Researcher: The target is a DUF2591 domain-containing protein from Gammaproteobacteria.

Target sequence: MNVATLEGKELDYWMYKHACEVLENNGTKEEFESGYADGRFHFCEDKALLPDLLETYTINLQRLAGEWLASTSGHSYYADSPLVAANRLVIALRFGSNVEE

Starting nanobody: QVQLVESGGGLVQAEGSLRLSCLVSGDSFAAELMGWYRQAPGKQREFVARILWGTIIFYADSVRGRFTISKDNSKKTLYLQMGSLQPEDTAVYYCRLLRRGDYWGQGTQVTVSS

The two are predicted to dock like this:
């Protein structure tokens, strides 16, 4: 699946997969997995997440032609919202431009 | 480069409270993970509390309900508020920041007397 097309629940799923890899050696992954399964995380809609993502991954945001461009280190993704563009970019930084289950 | 300096440790009586601080200096305060770990004498280092992407918080079962992790972005400081302290909480406490690299502080001693 092309990361540039991820939205909604599919986008949240791959953000969740990214988080699971960060957490795997920390002993808290089970609690996070349970919380995700219960529908408690909405990464592509949680605007509070955006400032920390931008700074963590050194993401630049630009408004361009009615869309948002998120870019870092020669990688870029567009979306209708800055949070979705940033989420797509963060997923791609770990998994590449195509993701498969 | 990122540098971490812990403070706020010390000697406290059982049932007492302490607040640990971790000042982050260098490029950025934001990280994939920010957290507190501890190591008691003769034991392996263990996870205490963590923040994922600055917002999602996790606690070890042994401290849940007694400890609170928080941060202040403007001060570039990570906190651990420790309440209802018990002798079992005696350890060196370390802050950790995972951002492109894995950074650890030097540690601060917490000693809880009975």
């Amino acid at each position: 699946m092309n990361v540039a097309t991820l939205e909604g629940k599919e986008l949240d799923y791959w953000m969740y997969k990214h988080a699971c890899e960060v957490l795997e050696n920390n002993g808290t992954k089970e609690e996070f997995e349970s919380g995700y399964a219960d529908g408690r995380f909405h990464f592509c809609e949680d605007k509070a997440l955006l400032p920390d993502l931008l700074e963590t991954y050194t993401i630049n945001l630009q408004r361009l032609a009615g869309e948002w461009l998120a870019s870092t280190s020669g990688h870029s993704y567009y979306a209708d919202s800055p949070l979705v563009a940033a989420n797509r970019l963060v997923i791609a930084l770990r998994f590449g431009s195509n993701v498969e289950e | 480069q990122v540098q971490l300096v812990e403070s706020g440790g010390g000697l406290v009586q059982a049932e007492g409270s302490l607040r640990l601080s971790c000042l982050v200096s260098g490029d950025s305060f934001a990280a994939e993970l920010m957290g507190w770990y501890r190591q008691a004498p003769g034991k392996q280092r263990e996870f205490v509390a963590r923040i994922l992407w600055g917002t999602i918080i996790f606690y070890a079962d042994s401290v849940r309900g007694r400890f609170t992790i928080s941060k202040d972005n403007s001060k570039k400081t990570l906190y651990l508020q420790m309440g209802s302290l018990q002798p079992e909480d005696t350890a060196v406490y370390y802050c950790r920041l995972l951002r492109r690299g894995d950074y650890w502080g030097q540690g601060t001693q917490v000693t809880v007397s009975s």

Modeller: All structures and binding effects here are computed, not measured.

Researcher: Numbering each chain sequentially, the first mutant is A30I+R50K. Binder A30 rests on target E55, and R50 hydrogen-bonds to target N26 and T28. What happens?

Modeller: It scores level with the starting design, which remains the incumbent. I30 reaches target D52 as well, while K50 trades the hydrogen bonds for a salt bridge to E24. Gains and losses may cancel.

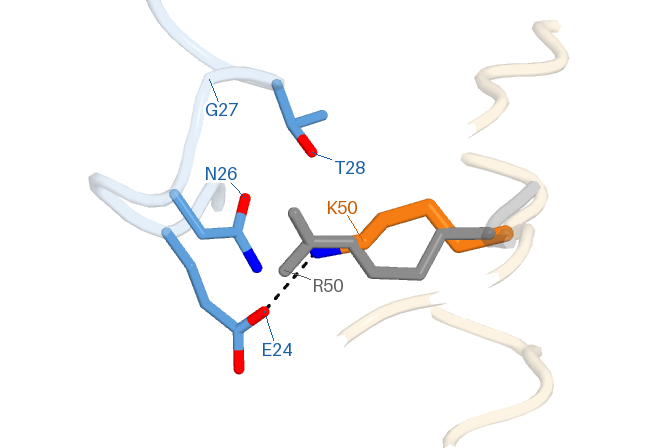
R50K by target E24, N26 and T28, with the old side chain gray, the new orange and the target blue. In every panel, a dashed line is a polar contact in that particular model; the discussion ignores those that don't recur across predictions.

Researcher: And R50M+G54D? Besides R50, this replaces a CDR2 glycine that grazes target D52.

Modeller: That scores below the incumbent. M50 makes little contact, D54 puts negative charge beside D52, and binder K71 loses its salt bridge to D52. Repulsion is plausible, though neither replacement is isolated.

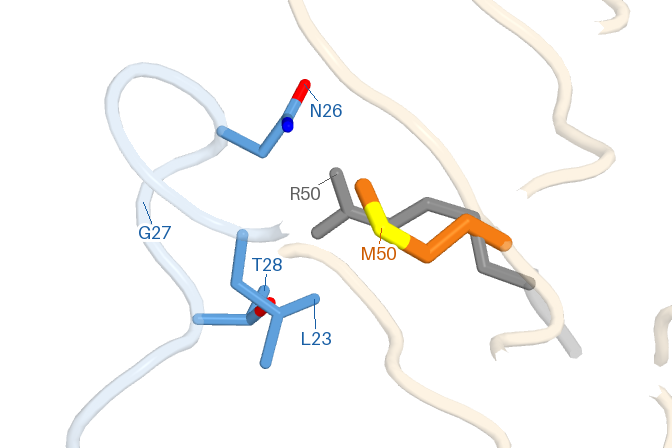
R50M by target L23, N26 and T28.

Researcher: W53 in CDR2 lies against target M15, H18, A19, F43, L49 and L53, and hydrogen-bonds to Y57. What about W53F?

Modeller: It falls below the incumbent. The smaller ring loses M15 and L53 and cannot donate the hydrogen bond, so this largely hydrophobic pocket seems to need tryptophan's size and ring NH.

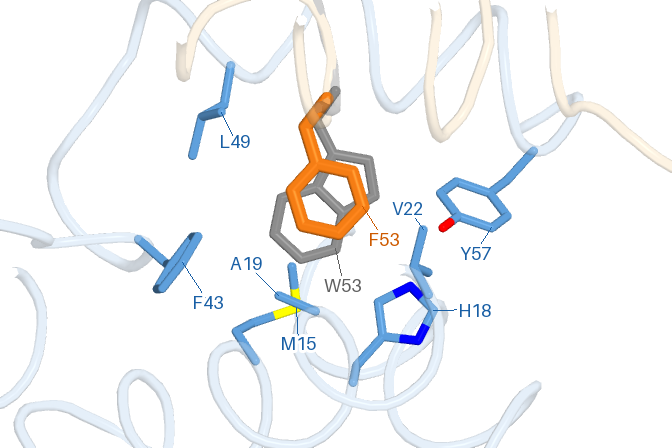
W53F among target M15, H18, F43 and Y57.

Researcher: A30H+W53E changes that pocket residue and the alanine on target E55.

Modeller: The score is far below the incumbent's, with no reliable pose. Burying a carboxylate in the pocket is the likely cost, although H30 could contribute.

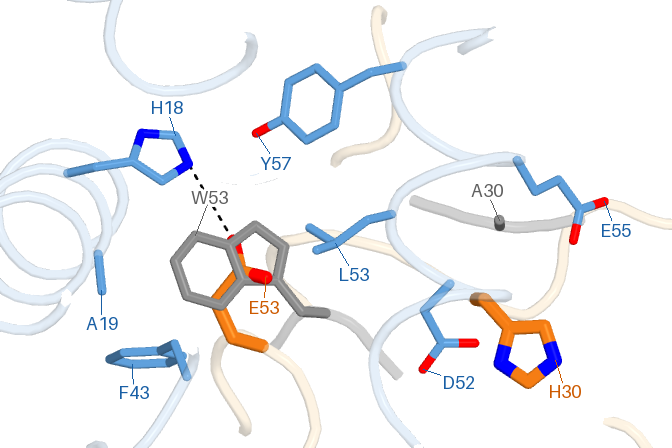
W53E and A30H by target H18, F43, E55 and Y57.

Researcher: Next is A30P+L98R. A30 touches target E55, and L98 in CDR3 only brushes V22.

Modeller: This scores above the incumbent and replaces it. P30 contacts target E55 and T56, and R98 hydrogen-bonds to the V22 backbone. Proline may stiffen CDR1, but the credit is shared.

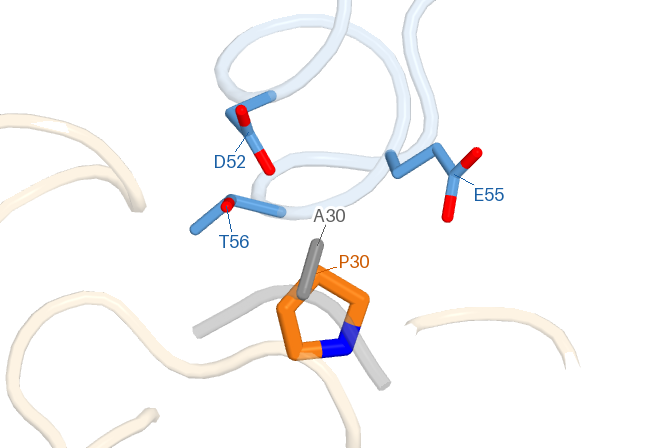
A30P by target D52, E55 and T56.

Researcher: What of P30D+F58P? P30 sits on target E55 and T56, while F58 in CDR2 covers L23, T28, E31 and F32.

Modeller: It lands far below the incumbent. D30 brings like charge near E55, and P58 gives up nearly all the ring's packing. Either could hurt.

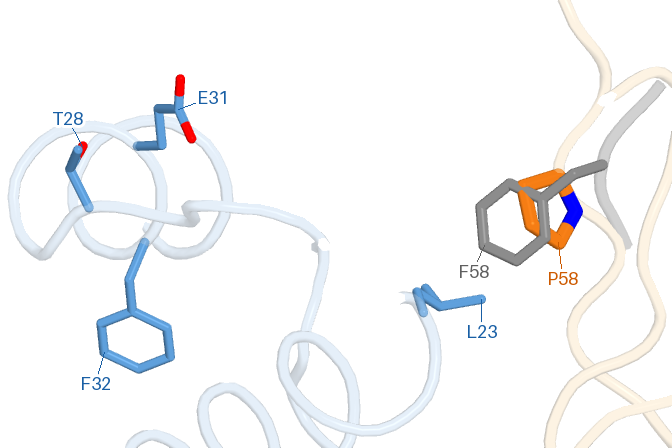
F58P by target L23, T28, E31 and F32.

Researcher: L33 in CDR1 leans on target V22. How does L33R fare?

Modeller: Far below the incumbent. R33 forms a salt bridge with target E24, but leaves V22, and binder Y37 and R50 lose contacts with E24. The new charge pair apparently cannot repay that.

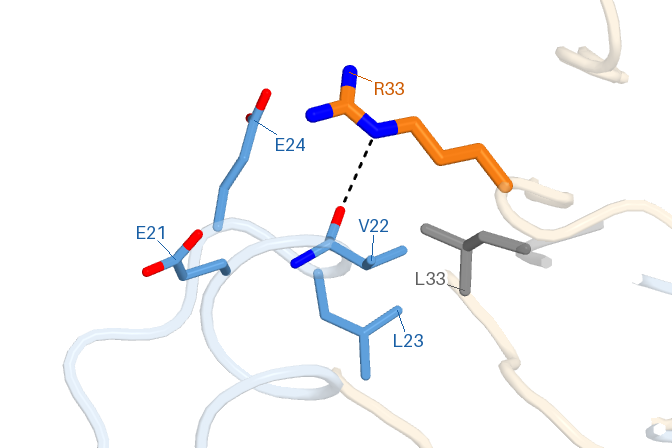
L33R by target V22 and E24.

Researcher: Now E32Q+L52D. Binder E32 touches target V22, hydrogen-bonds to H18 and Y57, and pairs with R94; L52 contacts target L23 and F32.

Modeller: The mutant scores far below the incumbent, and its placement is uncertain. Aspartate probably suits leucine's hydrophobic surroundings poorly, though E32Q also removes a charge.

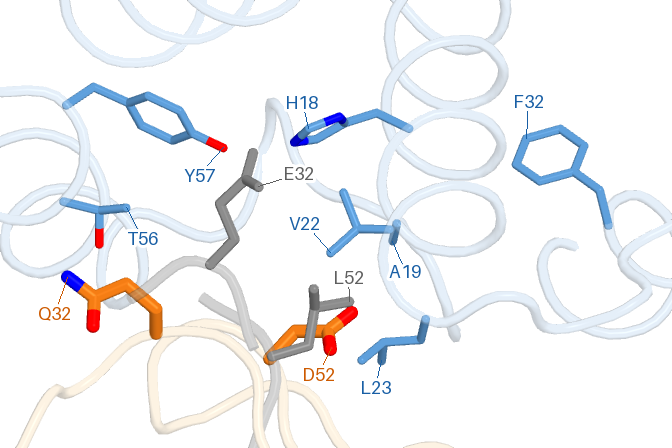
E32Q and L52D by target H18, L23, F32 and Y57.

Researcher: R98 hydrogen-bonds to the backbone of target V22. Does R98I matter?

Modeller: It scores about even, so the incumbent stays. I98 hardly reaches V22, suggesting that the hydrogen bond is dispensable.

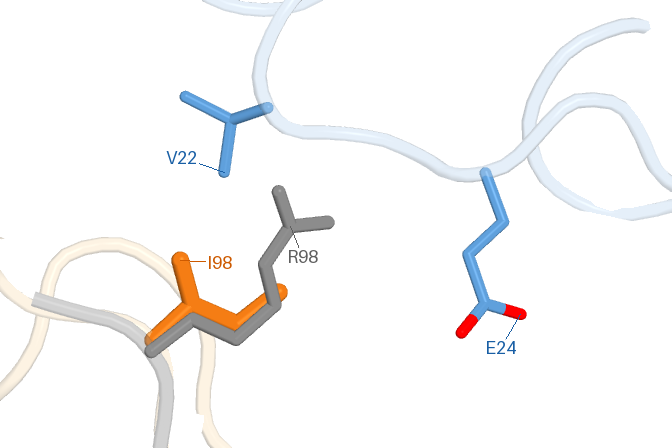
R98I by target V22 and E24.

Researcher: What does G54Y do, where glycine just skims target D52?

Modeller: It drops far below the incumbent. Y54 meets target L49, D52 and T56, but the pose shifts and binder E32 loses Y57 and R94. There is probably too little room for a ring.

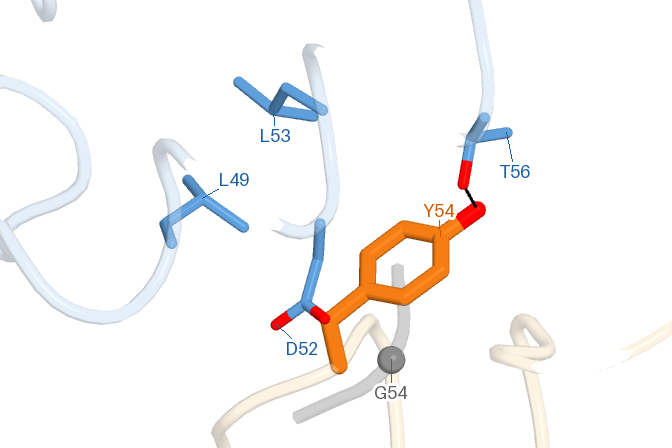
G54Y by target L49, D52 and T56.

Researcher: R50 in CDR2 now pairs with target E24 and hydrogen-bonds to N26 and T28. What about R50L?

Modeller: It scores above the incumbent and is carried forward. L50 packs against T28, as does binder F47. Those polar bonds may scarcely have repaid the cost of shedding water, making a compact hydrophobe preferable. The earlier methionine came with G54D, so it is no clean comparison.

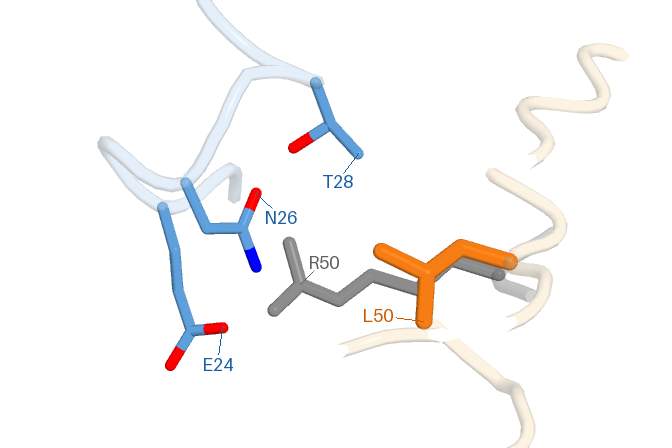
R50L by target E24, N26 and T28.

Researcher: I56 in CDR2 rests against target F41. And I56Q?

Modeller: Its score is far below the incumbent's. Q56 still touches F41, so contacts alone do not explain this. A polar amide may be a poor partner for the aromatic patch.

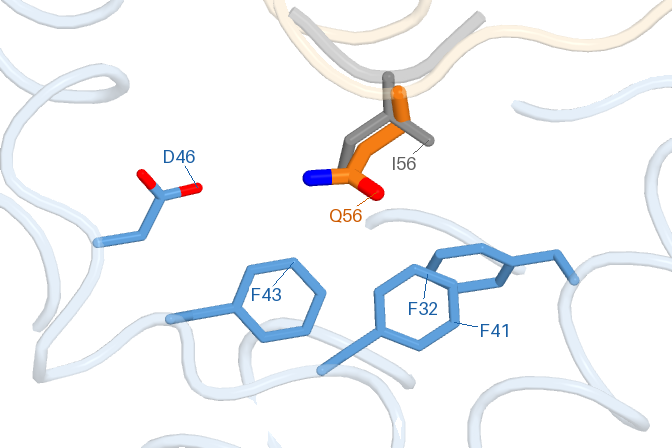
I56Q by target F32, F41 and F43.

Researcher: Consider A31F+L52P. Binder A31 is only lightly in contact with target T56, and L52 lies on A19 and F32.

Modeller: Far below the incumbent, without a dependable pose. Proline could distort CDR2, or phenylalanine could crowd the interface.

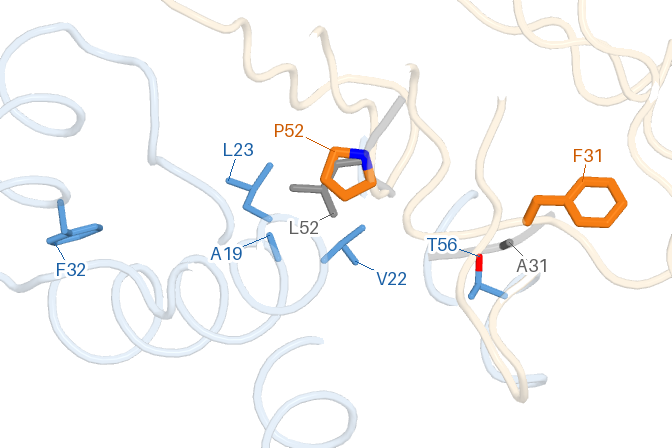
L52P and A31F by target A19, F32 and T56.

Researcher: Back at the leucine on target V22, how does L33F compare?

Modeller: It scores below the incumbent. F33 keeps V22, but binder E32, L50 and L52 each lose packing. The ring seems to disturb its neighbours.

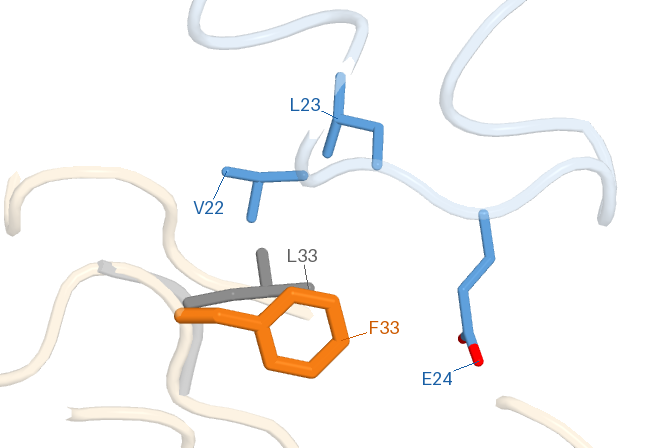
L33F by target V22, L23 and E24.

Researcher: Then E32M+R99P. Binder E32 contacts target V22, Y57 and R94, while R99 in CDR3 hydrogen-bonds to T58 and the T56 backbone.

Modeller: This pair scores above the incumbent and takes over. M32 lies along target H18, A19 and V22, and P99 also meets V22. Nonpolar cover on this helix may outweigh the lost polar bonds, though neither replacement earns sole credit.

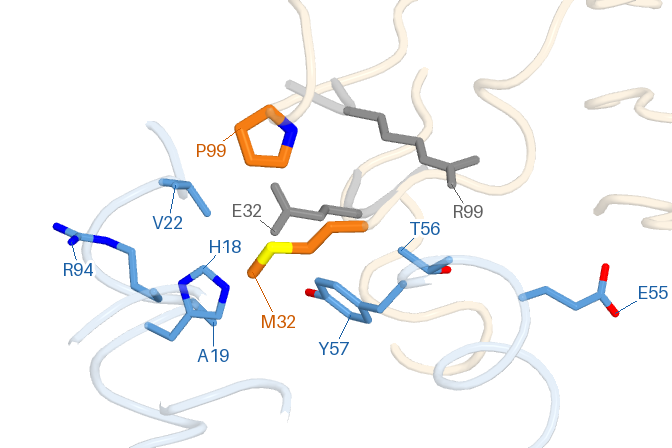
E32M and R99P by target H18, A19, V22 and Y57.

Researcher: What about G54S+R96K? G54 is at the edge of target D52, and R96 in CDR3 forms a salt bridge with E24.

Modeller: It comes out far below the incumbent, although K96 keeps the bridge and S54 hydrogen-bonds to D52. Binder L33 and P99 lose V22. Every replacement of G54 so far accompanies a decline, so glycine's small size or flexibility may matter.

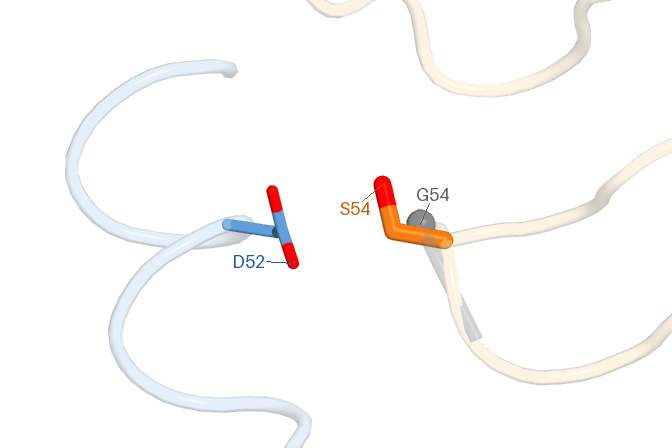
G54S by target D52.

Researcher: P30Q+F58H alters the proline on target E55 and the ring on T28, E31 and F32.

Modeller: That scores far below the incumbent, and no trustworthy pose emerges. Histidine may be too polar there, or CDR1 may miss its proline.

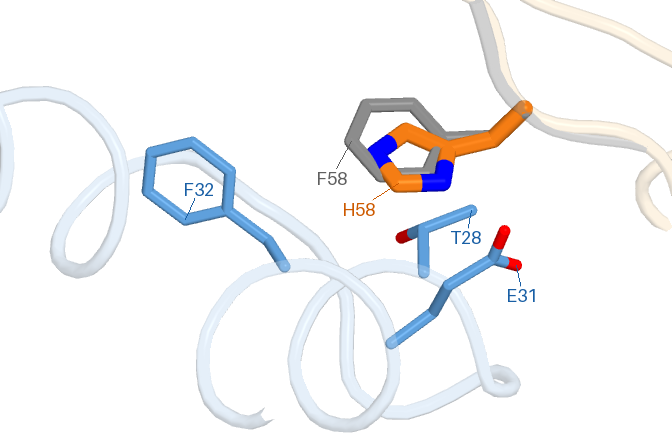
F58H, laid onto the earlier design's pose, by target T28, E31 and F32.

Researcher: And P30G+R98L? P30 touches target E55, and R98 bonds to the V22 backbone.

Modeller: Below the incumbent. G30 makes a backbone hydrogen bond to E55, L98 scarcely meets V22, and binder N73 loses its bond to target D52. Since R98I was neutral, a looser CDR1 is the likelier cause.

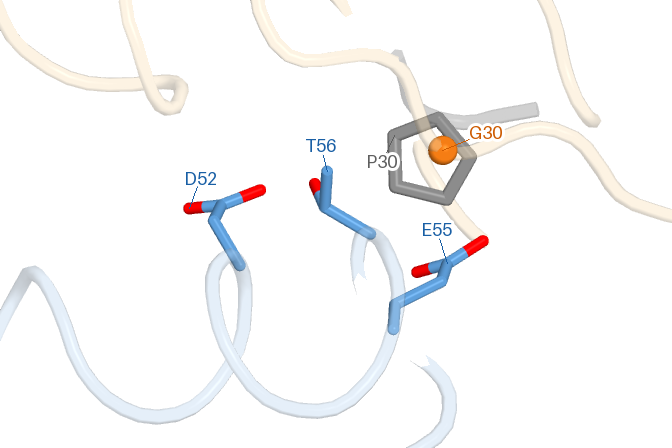
P30G by target D52, E55 and T56.

Researcher: Which design is best overall?

Modeller: The one carrying A30P+E32M+R50L+L98R+R99P. It scores far above the start, with a confidently predicted interface.

Final sequence: QVQLVESGGGLVQAEGSLRLSCLVSGDSFPAMLMGWYRQAPGKQREFVALILWGTIIFYADSVRGRFTISKDNSKKTLYLQMGSLQPEDTAVYYCRLRPRGDYWGQGTQVTVSS

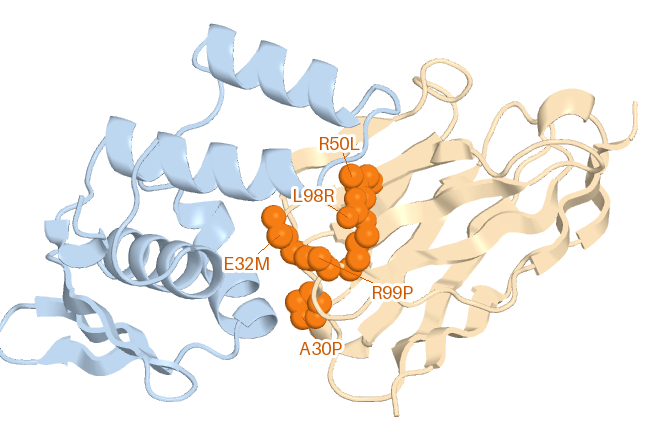
The final complex, with the target pale blue, the binder pale orange and changed side chains as orange spheres.

Researcher: What does this target want from a binder?

Modeller: The predictions favor a well-fitted hydrophobic core. Binder W53 fills the pocket around target M15, H18, F43 and Y57. Aliphatic L52 and I56 and aromatic F58 cover target A19, F32, F41 and F43, while M32, L33 and P99 gather around V22. Leucine is preferred to arginine at binder position 50, and proline at 30 and glycine at 54 appear useful, whereas 98 is tolerant. Around this core, binder R64, K71 and R96 pair with target E31, D52 and E24.

The predictions argue against polar replacements in the core, extra bulk at binder positions 33 and 54, and probably acidic groups near target D52 and E55. An added hydrogen bond or salt bridge does not appear worth disturbing the packing.